Engineer: A phenylalanine on a loop of this bacterial reductase meets all three helices of our 70-residue minibinder.

The target sequence is MKNEALKIGIILGSTRPGRVSPQVGNWVKEIAEKRGDAYYEIVDLADYKLPFLGEPGGEKQEKAWSEKIDSLDGFVFITAEYNHSISGVLKNALDLIRTEWNDKAAGIVSYGSTGGARAAEHLRGILGELHVADVRIHPTLSIFTDFQNFNQFKPAELHLNNINGMLDQVITWSAALKTIRV

The starting binder is LTREDREDERWHAATLRRNMVGMSRERKIAYLEGLRREVAEGRGQLTERDDKIAAAAFLRVVARMLEALS

A model of the two together, with the target as the first chain:
């Protein structure tokens, strides 16, 4: 049935001015859309103006966030490494809702001066708590070889294979997990 | 060098080796020299301490690879 196509959110895990996550996320989306296997969309945290957990007055923003994540079948997290971990804004976004994440698959694309590996490992632990199945293939990007002047995204061509490999796993697991959601 | 510094250098080296698969010796040298110039010239723009340390580690790996290719 055509209206049961998978919906995958490419989540941009930073909001600061000068961030590069939109460049990385848009590149992943361009690759993904050529596959013809799902609907892919950018989910930019900056668009949601989320309150801090427990902060009053952000109920509409939190509701919009809940509804967006609930509508998705799987995720691709685009994350930098901030002080050995994911960004505070991404952690807050993960904390504001809970069941909307459950029984869905995710991939991780990380970047940084050492590829964002520590942020990705911390994120895997968080996803486990949220009942999200994180796939094995984890593309890592270097600010020294995949960017010019540390801020203009110029990915090495071999990353294309890693992105498609990750998306194969995300699609396969998202489809399987959809069968157990009511 | 700390354990973390040695791990960072291994990661940089693995990254560079993957990027250079299929290149001739001459192309590898040109690629590495271009990266060395770009990072050495731009590293003053890095503000985070860990990024500065990583840039220094990256440049050490590039220098060793260029020496091995000479």
């Amino acid at each position: 049935m055509k209206n049961e196509a998978l919906k995958i959110g490419i989540i941009l895990g930073s909001t600061r001015p000068g961030r590069v996550s939109p460049q990385v996320g848009n590149w992943v989306k361009e690759i993904a859309e050529k596959r013809g296997d799902a609907y892919y969309e950018i989910v930019d945290l900056a668009d949601y103006k989320l309150p801090f957990l427990g902060e009053p007055g952000g109920e509409k923003q939190e509701k919009a966030w809940s509804e967006k994540i609930d509508s998705l079948d799987g995720f691709v997290f685009i994350t930098a490494e901030y002080n050995h971990s994911i960004s505070g804004v991404l952690k807050n976004a993960l904390d504001l809702i809970r069941t909307e994440w459950n029984d869905k698959a995710a991939g991780i694309v990380s970047y940084g001066s050492t590829g964002g590996a520590r942020a990705a490992e911390h994120l895997r632990g968080i996803l486990g708590e949220l009942h999200v199945a994180d796939v094995r293939i984890h593309p890592t990007l270097s600010i020294f070889t995949d960017f010019q002047n540390f801020n203009q995204f110029k990915p090495a061509e071999l990353h294309l294979n890693n992105i498609n490999g990750m998306l194969d796993q995300v699609i396969t697991w998202s489809a399987a997990l959809k069968t157990i959601r009511v | 060098l700390t354990r973390e510094d040695r791990e960072d250098e291994r990661w940089h080296a693995a990254t560079l080796r993957r990027n250079m698969v299929g290149m001739s010796r001459e192309r590898k040298i040109a690629y590495l020299e271009g990266l060395r110039r770009e990072v050495a010239e731009g590293r003053g723009q890095l503000t985070e301490r860990d990024d500065k340390i990583a840039a220094a580690a990256f440049l050490r790996v590039v220098a060793r690879m260029l020496e091995a290719l000479s």

Analyst: That is the target's Phe144. Every residue we name above 70 is the target's, and every swap is in the binder. Structures and binding effects alike are computed, with no experimental test.

Engineer: Rate Arg37 to Lys with Leu46 to Phe: positive, negative or null for affinity?

Analyst: Negative, by the prediction. In the binder's loop, Phe46 reaches both Phe144 and Phe150, where Leu met only Phe150. Position 37 has no lasting contact either way. Binder Glu4 loses its salt bridge to Arg118, which may offset the added packing.

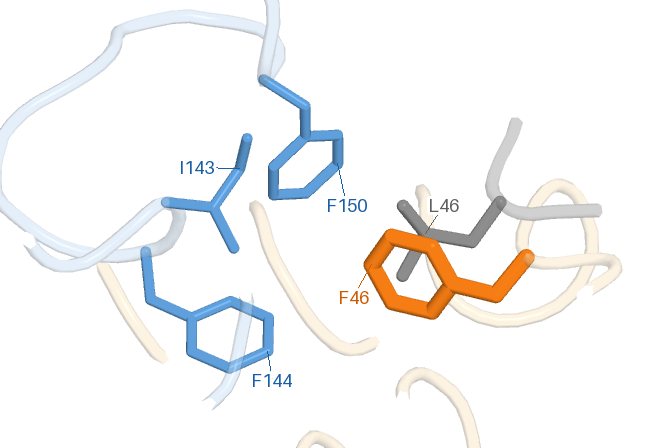
Leu46 to Phe near Phe144 and Phe150, with the old side chain gray, the new one orange and target residues blue. Only one of the repeated predictions is pictured each time, with dashes for its possible hydrogen bonds; a bond that most other predictions lack is treated as absent in the text.

Engineer: Suppose we introduce His12 to Gln, Arg18 to Lys and Leu46 to Phe. What happens?

Analyst: Predicted binding decreases. On helix 1, His12 rested against Phe144 and Arg18 against Leu158, and their replacements only graze the target. Phe46 reaches just Phe150, so a looser helix 1 may go uncompensated.

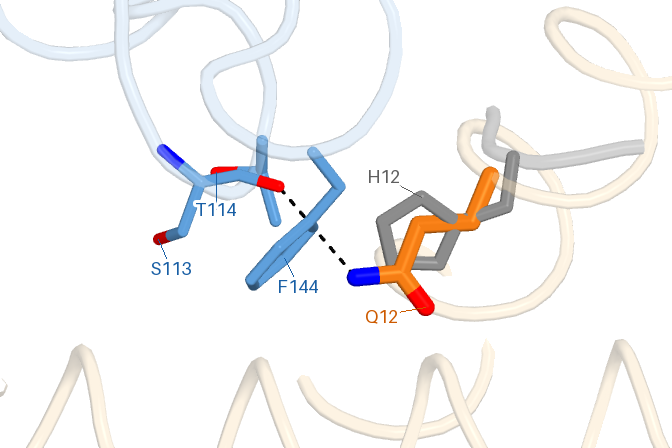
His12 to Gln beside target Ser113, Thr114 and Phe144.

Engineer: Keep, cut or indifferent: His12 to Gln, Arg18 to Lys and Arg43 to Gln?

Analyst: Keep; modelled binding improves, and this becomes the current lead. Gln12 now lies against Phe144 and hydrogen-bonds to the Ser113 backbone, a plausible benefit of its flexible amide. Lys18 and Gln43 hardly reach the target. The previous candidate had Gln12 without that bond, so its surroundings seem to matter.

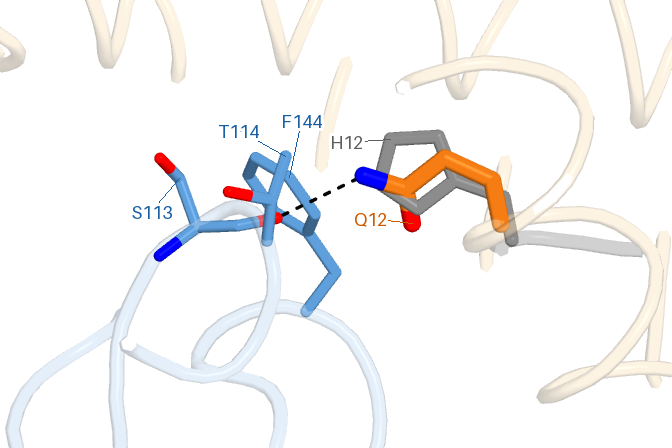
His12 to Gln with target Ser113, Thr114 and Phe144.

Engineer: What is the impact of Ala54 to Ser with Ala55 to Met?

Analyst: Computed binding strength falls sharply. Both helix 3 positions still contact Phe144, and Ser54 adds a hydrogen bond to Ser113. The contacts don't explain the drop, though larger side chains may crowd this spot.

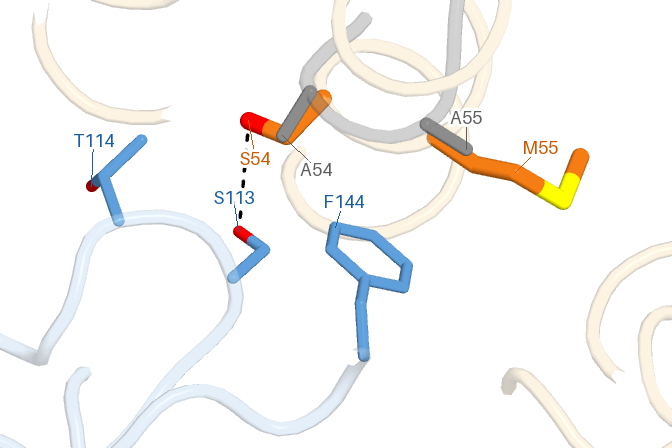
Ala54 to Ser and Ala55 to Met near target Ser113 and Phe144.

Engineer: Hypothetically, would Trp11 to Ser with Asp50 to Tyr strengthen or weaken the binder's hold?

Analyst: Weaken it considerably, in the model. The broad Trp11 ring covered Thr114, Gly115 and Ser142, while serine just brushes Thr114. Tyr50 gains hydrogen bonds to Thr114 and Arg118, but binder Asp51 loses its bond to Ser113. Removing the ring is a likely cost, though it isn't tested alone.

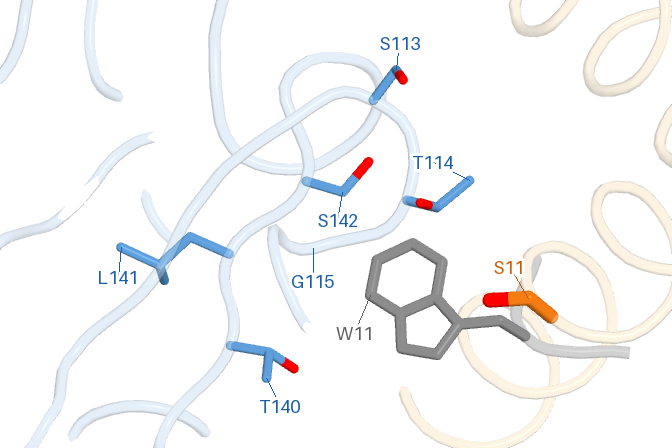
Trp11 to Ser over target Thr114, Gly115 and Ser142.

Engineer: How do Arg37 to Lys and Glu38 to Met rate?

Analyst: Positive, most likely, and both enter the current lead. On helix 2, Glu38 touched Gln148 and hydrogen-bonded to the Asn149 backbone. Met38 gives up that bond but lies along Phe144, Gln148, Asn149 and Phe150. A flexible, nonpolar chain suits those rings, although Lys37, still without a stable contact, could contribute.

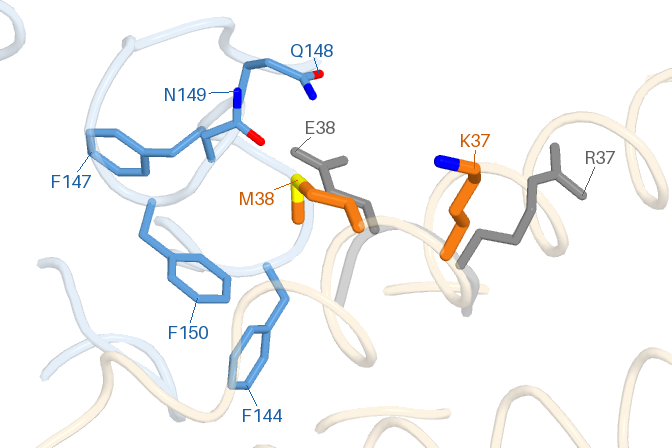
Glu38 to Met and Arg37 to Lys by the target loop from Phe144 to Phe150.

Engineer: What follows from Asn19 to Leu, Glu33 to Gln and Met38 to Glu?

Analyst: Predicted binding drops steeply. Leu19, on helix 1, trades a hydrogen bond to Thr145 for packing against Thr145 and Leu158. Glu38 regains the Asn149 bond but leaves both rings, and binder Gln12 loses its hold on Ser113 and Phe144. Position 33 stays clear of the target.

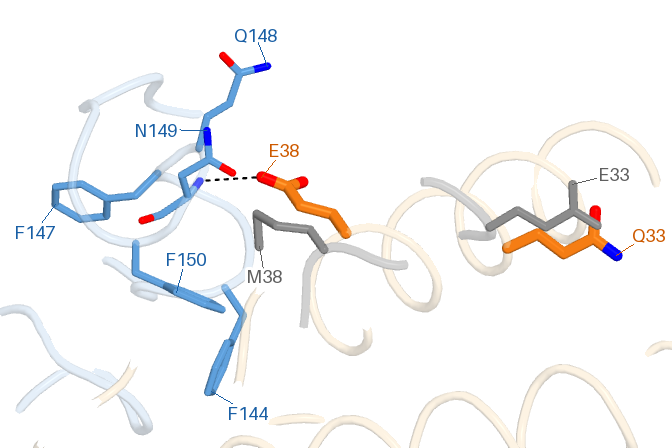
Met38 to Glu and Glu33 to Gln, with target Phe144, Asn149 and Phe150.

Engineer: Give me a call on just Asn19 to Leu and Met38 to Glu.

Analyst: Cut; expected binding is again far weaker, so Gln33 isn't needed for the loss. Leu19 packs as before, Glu38 again misses the rings, and binder Asp50 loses the salt bridge it makes with Arg118 in the current lead.

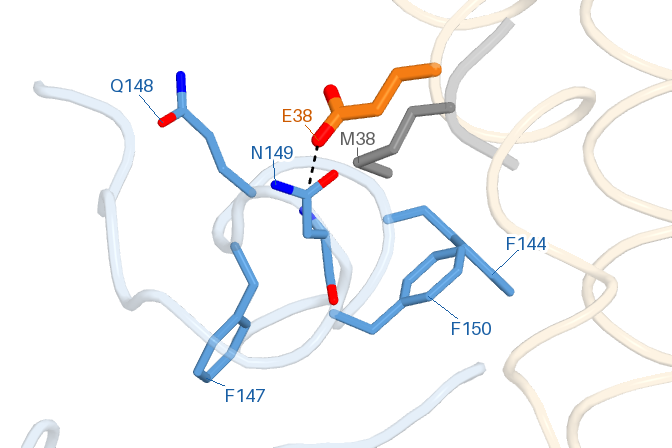
Met38 to Glu near target Gln148 and Asn149.

Engineer: Identify the impact of Asn19 to Leu, Met38 to Glu and Leu46 to Phe.

Analyst: Modelled binding strength decreases greatly. Phe46 meets both rings that Met38 vacates, and binder Asp8 gains a salt bridge to Arg118, but Gln12 loses its contacts again. Extra aromatic packing apparently can't rescue Leu19 paired with Glu38.

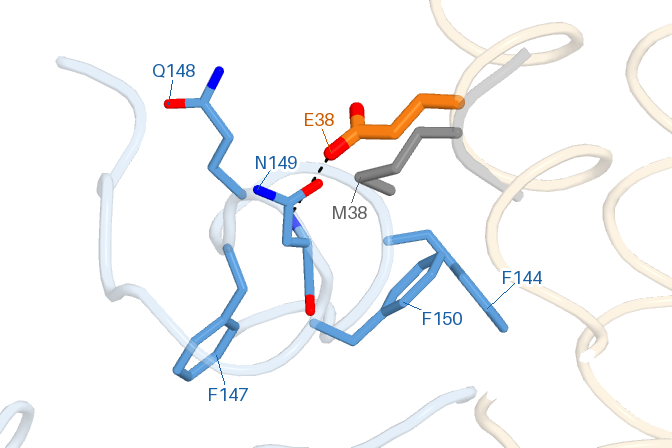
Met38 to Glu alongside target Phe144, Asn149 and Phe150.

Engineer: Better or worse with Asp5 to Glu and Met38 to Glu?

Analyst: Neither, as predicted, so the current lead stands. Position 5 makes no steady contact, and Glu38 returns to Gln148 and the Asn149 backbone. Glu38 looks tolerable alongside Asn19, so losing methionine probably doesn't explain those steep drops by itself.

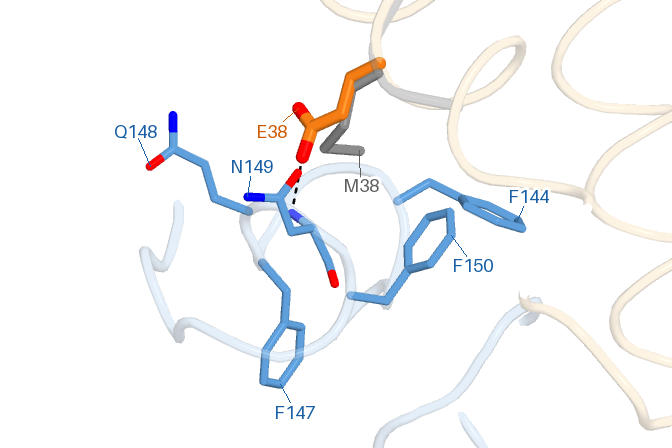
Met38 to Glu facing target Gln148 and Asn149.

Engineer: Rate Asp51 to Arg with Ala55 to Gly.

Analyst: Strongly negative, most likely. Asp51 hydrogen-bonded to Ser113, whereas the long, positive arginine finds no partner. Gly55 nearly loses touch with Phe144, and glycine tends to destabilize helices. The Asp50 salt bridge goes too, and either swap could be responsible.

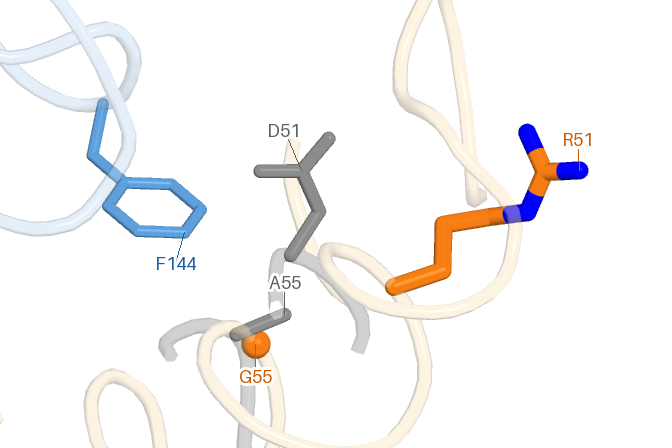
Asp51 to Arg and Ala55 to Gly near target Phe144, with the old binder laid onto the new pose.

Engineer: What happens with Met38 to Phe, Asp50 to Asn and Ala54 to Pro?

Analyst: Computed binding falls a long way. Phe38 and Pro54 both lose Phe144, and proline may distort helix 3. Neutral Asn50 escapes the nearby negative charge of Glu81 but forfeits the Arg118 salt bridge and a hydrogen bond to His84.

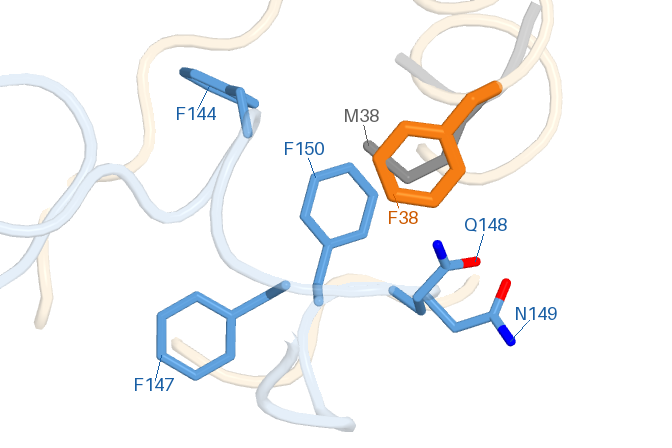
Met38 to Phe against target Gln148, Asn149 and Phe150.

Engineer: Your call on Leu35 to Asp, Glu48 to Leu and Asp51 to Ser?

Analyst: Cut; predicted binding is far poorer. Leu35 sat against Thr145, loop residue Glu48 bonded to the Asn83 backbone, and Asp51 bonded to Ser113. The model can't place this candidate reliably, so its new contacts are unknown.

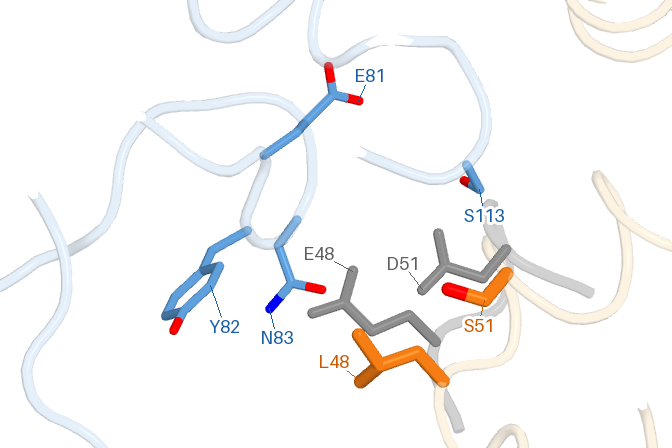
Asp51 to Ser and Glu48 to Leu, with target Asn83 and Ser113.

Engineer: What impact do Tyr31 to His, Gln43 to Glu and Asp51 to Glu have?

Analyst: Expected binding strength declines heavily. Positions 31 and 43, on helix 2, were marginal contacts already. Glu51 keeps the charge yet loses Ser113, and neighboring Asp50 loses its salt bridge. That suggests side-chain length matters at 51.

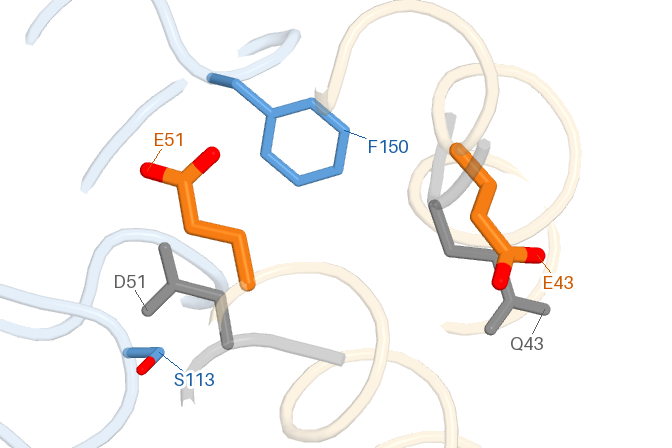
Asp51 to Glu and Gln43 to Glu, with target Ser113 and Phe150.

Engineer: Would Asp5 to Glu, Asn19 to Leu and Leu46 to Phe help or hurt?

Analyst: Help, by the prediction, and all three join the current lead. Leu19 packs against Thr145 and Leu158, Phe46 spans Phe144 and Phe150, and binder Val39 gains Phe150. Glu5 has no steady partner. The pair of Leu19 and Phe46 fared badly with Glu38, so these nonpolar contacts may work together with Met38.

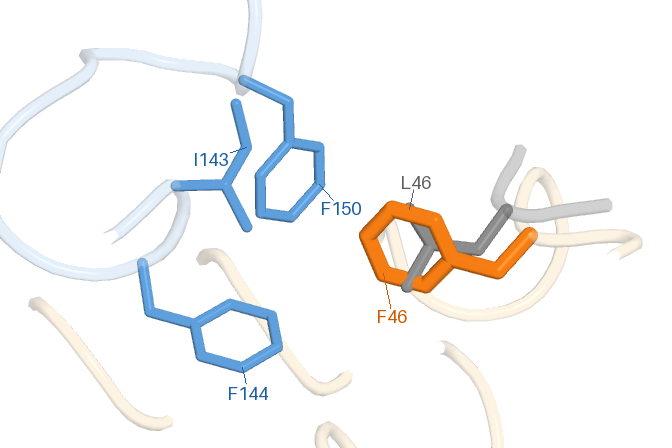
Leu46 to Phe beside target Phe144 and Phe150.

Engineer: Rate Glu4 to Gln, Leu19 to Asn and Met38 to Glu.

Analyst: Null, most likely, and the current lead stays. Gln4 only skims Arg118. Asn19 and Glu38 restore their hydrogen bonds to Thr145 and the Asn149 backbone, which may balance the lost packing.

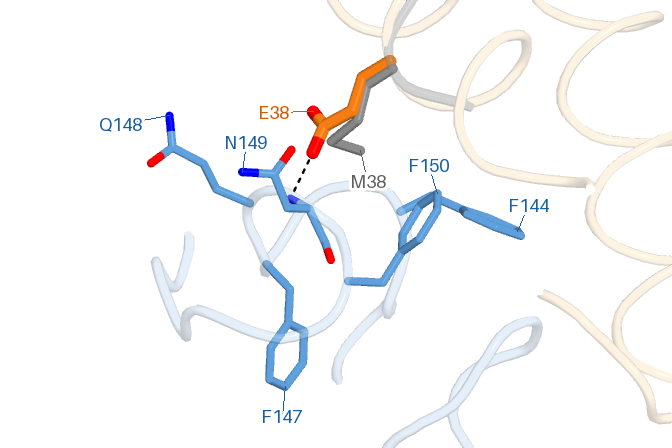
Met38 to Glu next to target Gln148 and Asn149.

Engineer: Which design is best overall?

Analyst: The one carrying Glu5, Gln12, Lys18, Leu19, Lys37, Met38, Gln43 and Phe46. It is predicted to bind far better than the start, with a confidently modelled interface.

Its sequence is LTREEREDERWQAATLRKLMVGMSRERKIAYLEGLRKMVAEGQGQFTERDDKIAAAAFLRVVARMLEALS

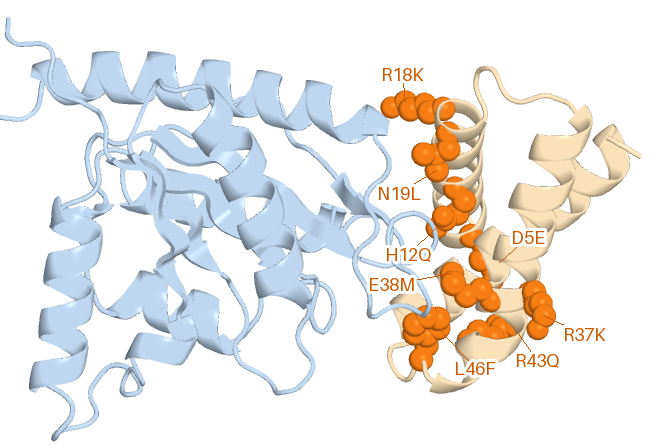
The final complex, with the target pale blue, the binder pale orange and side chains changed from the start as orange spheres.

Engineer: So what does this target want from a binder?

Analyst: The predictions favor enclosing Phe144 and Phe150 with binder Met38, Val39 and Phe46, though Phe46 helps only in some combinations, if at all. Phe144 also takes Phe58 and small alanines at 54 and 55. Trp11 covers Thr114, Gly115 and Ser142, Gln12 and Asp51 hydrogen-bond to Ser113, Glu48 holds Asn83, and Asp50 pairs with Arg118.

Positions 19 and 38 appear coupled: leucine with methionine and asparagine with glutamate fare about equally, while leucine with glutamate is one to avoid. The predictions also disfavor shrinking Trp11 or replacing Asp50, Asp51 or those alanines, though each such swap came with others.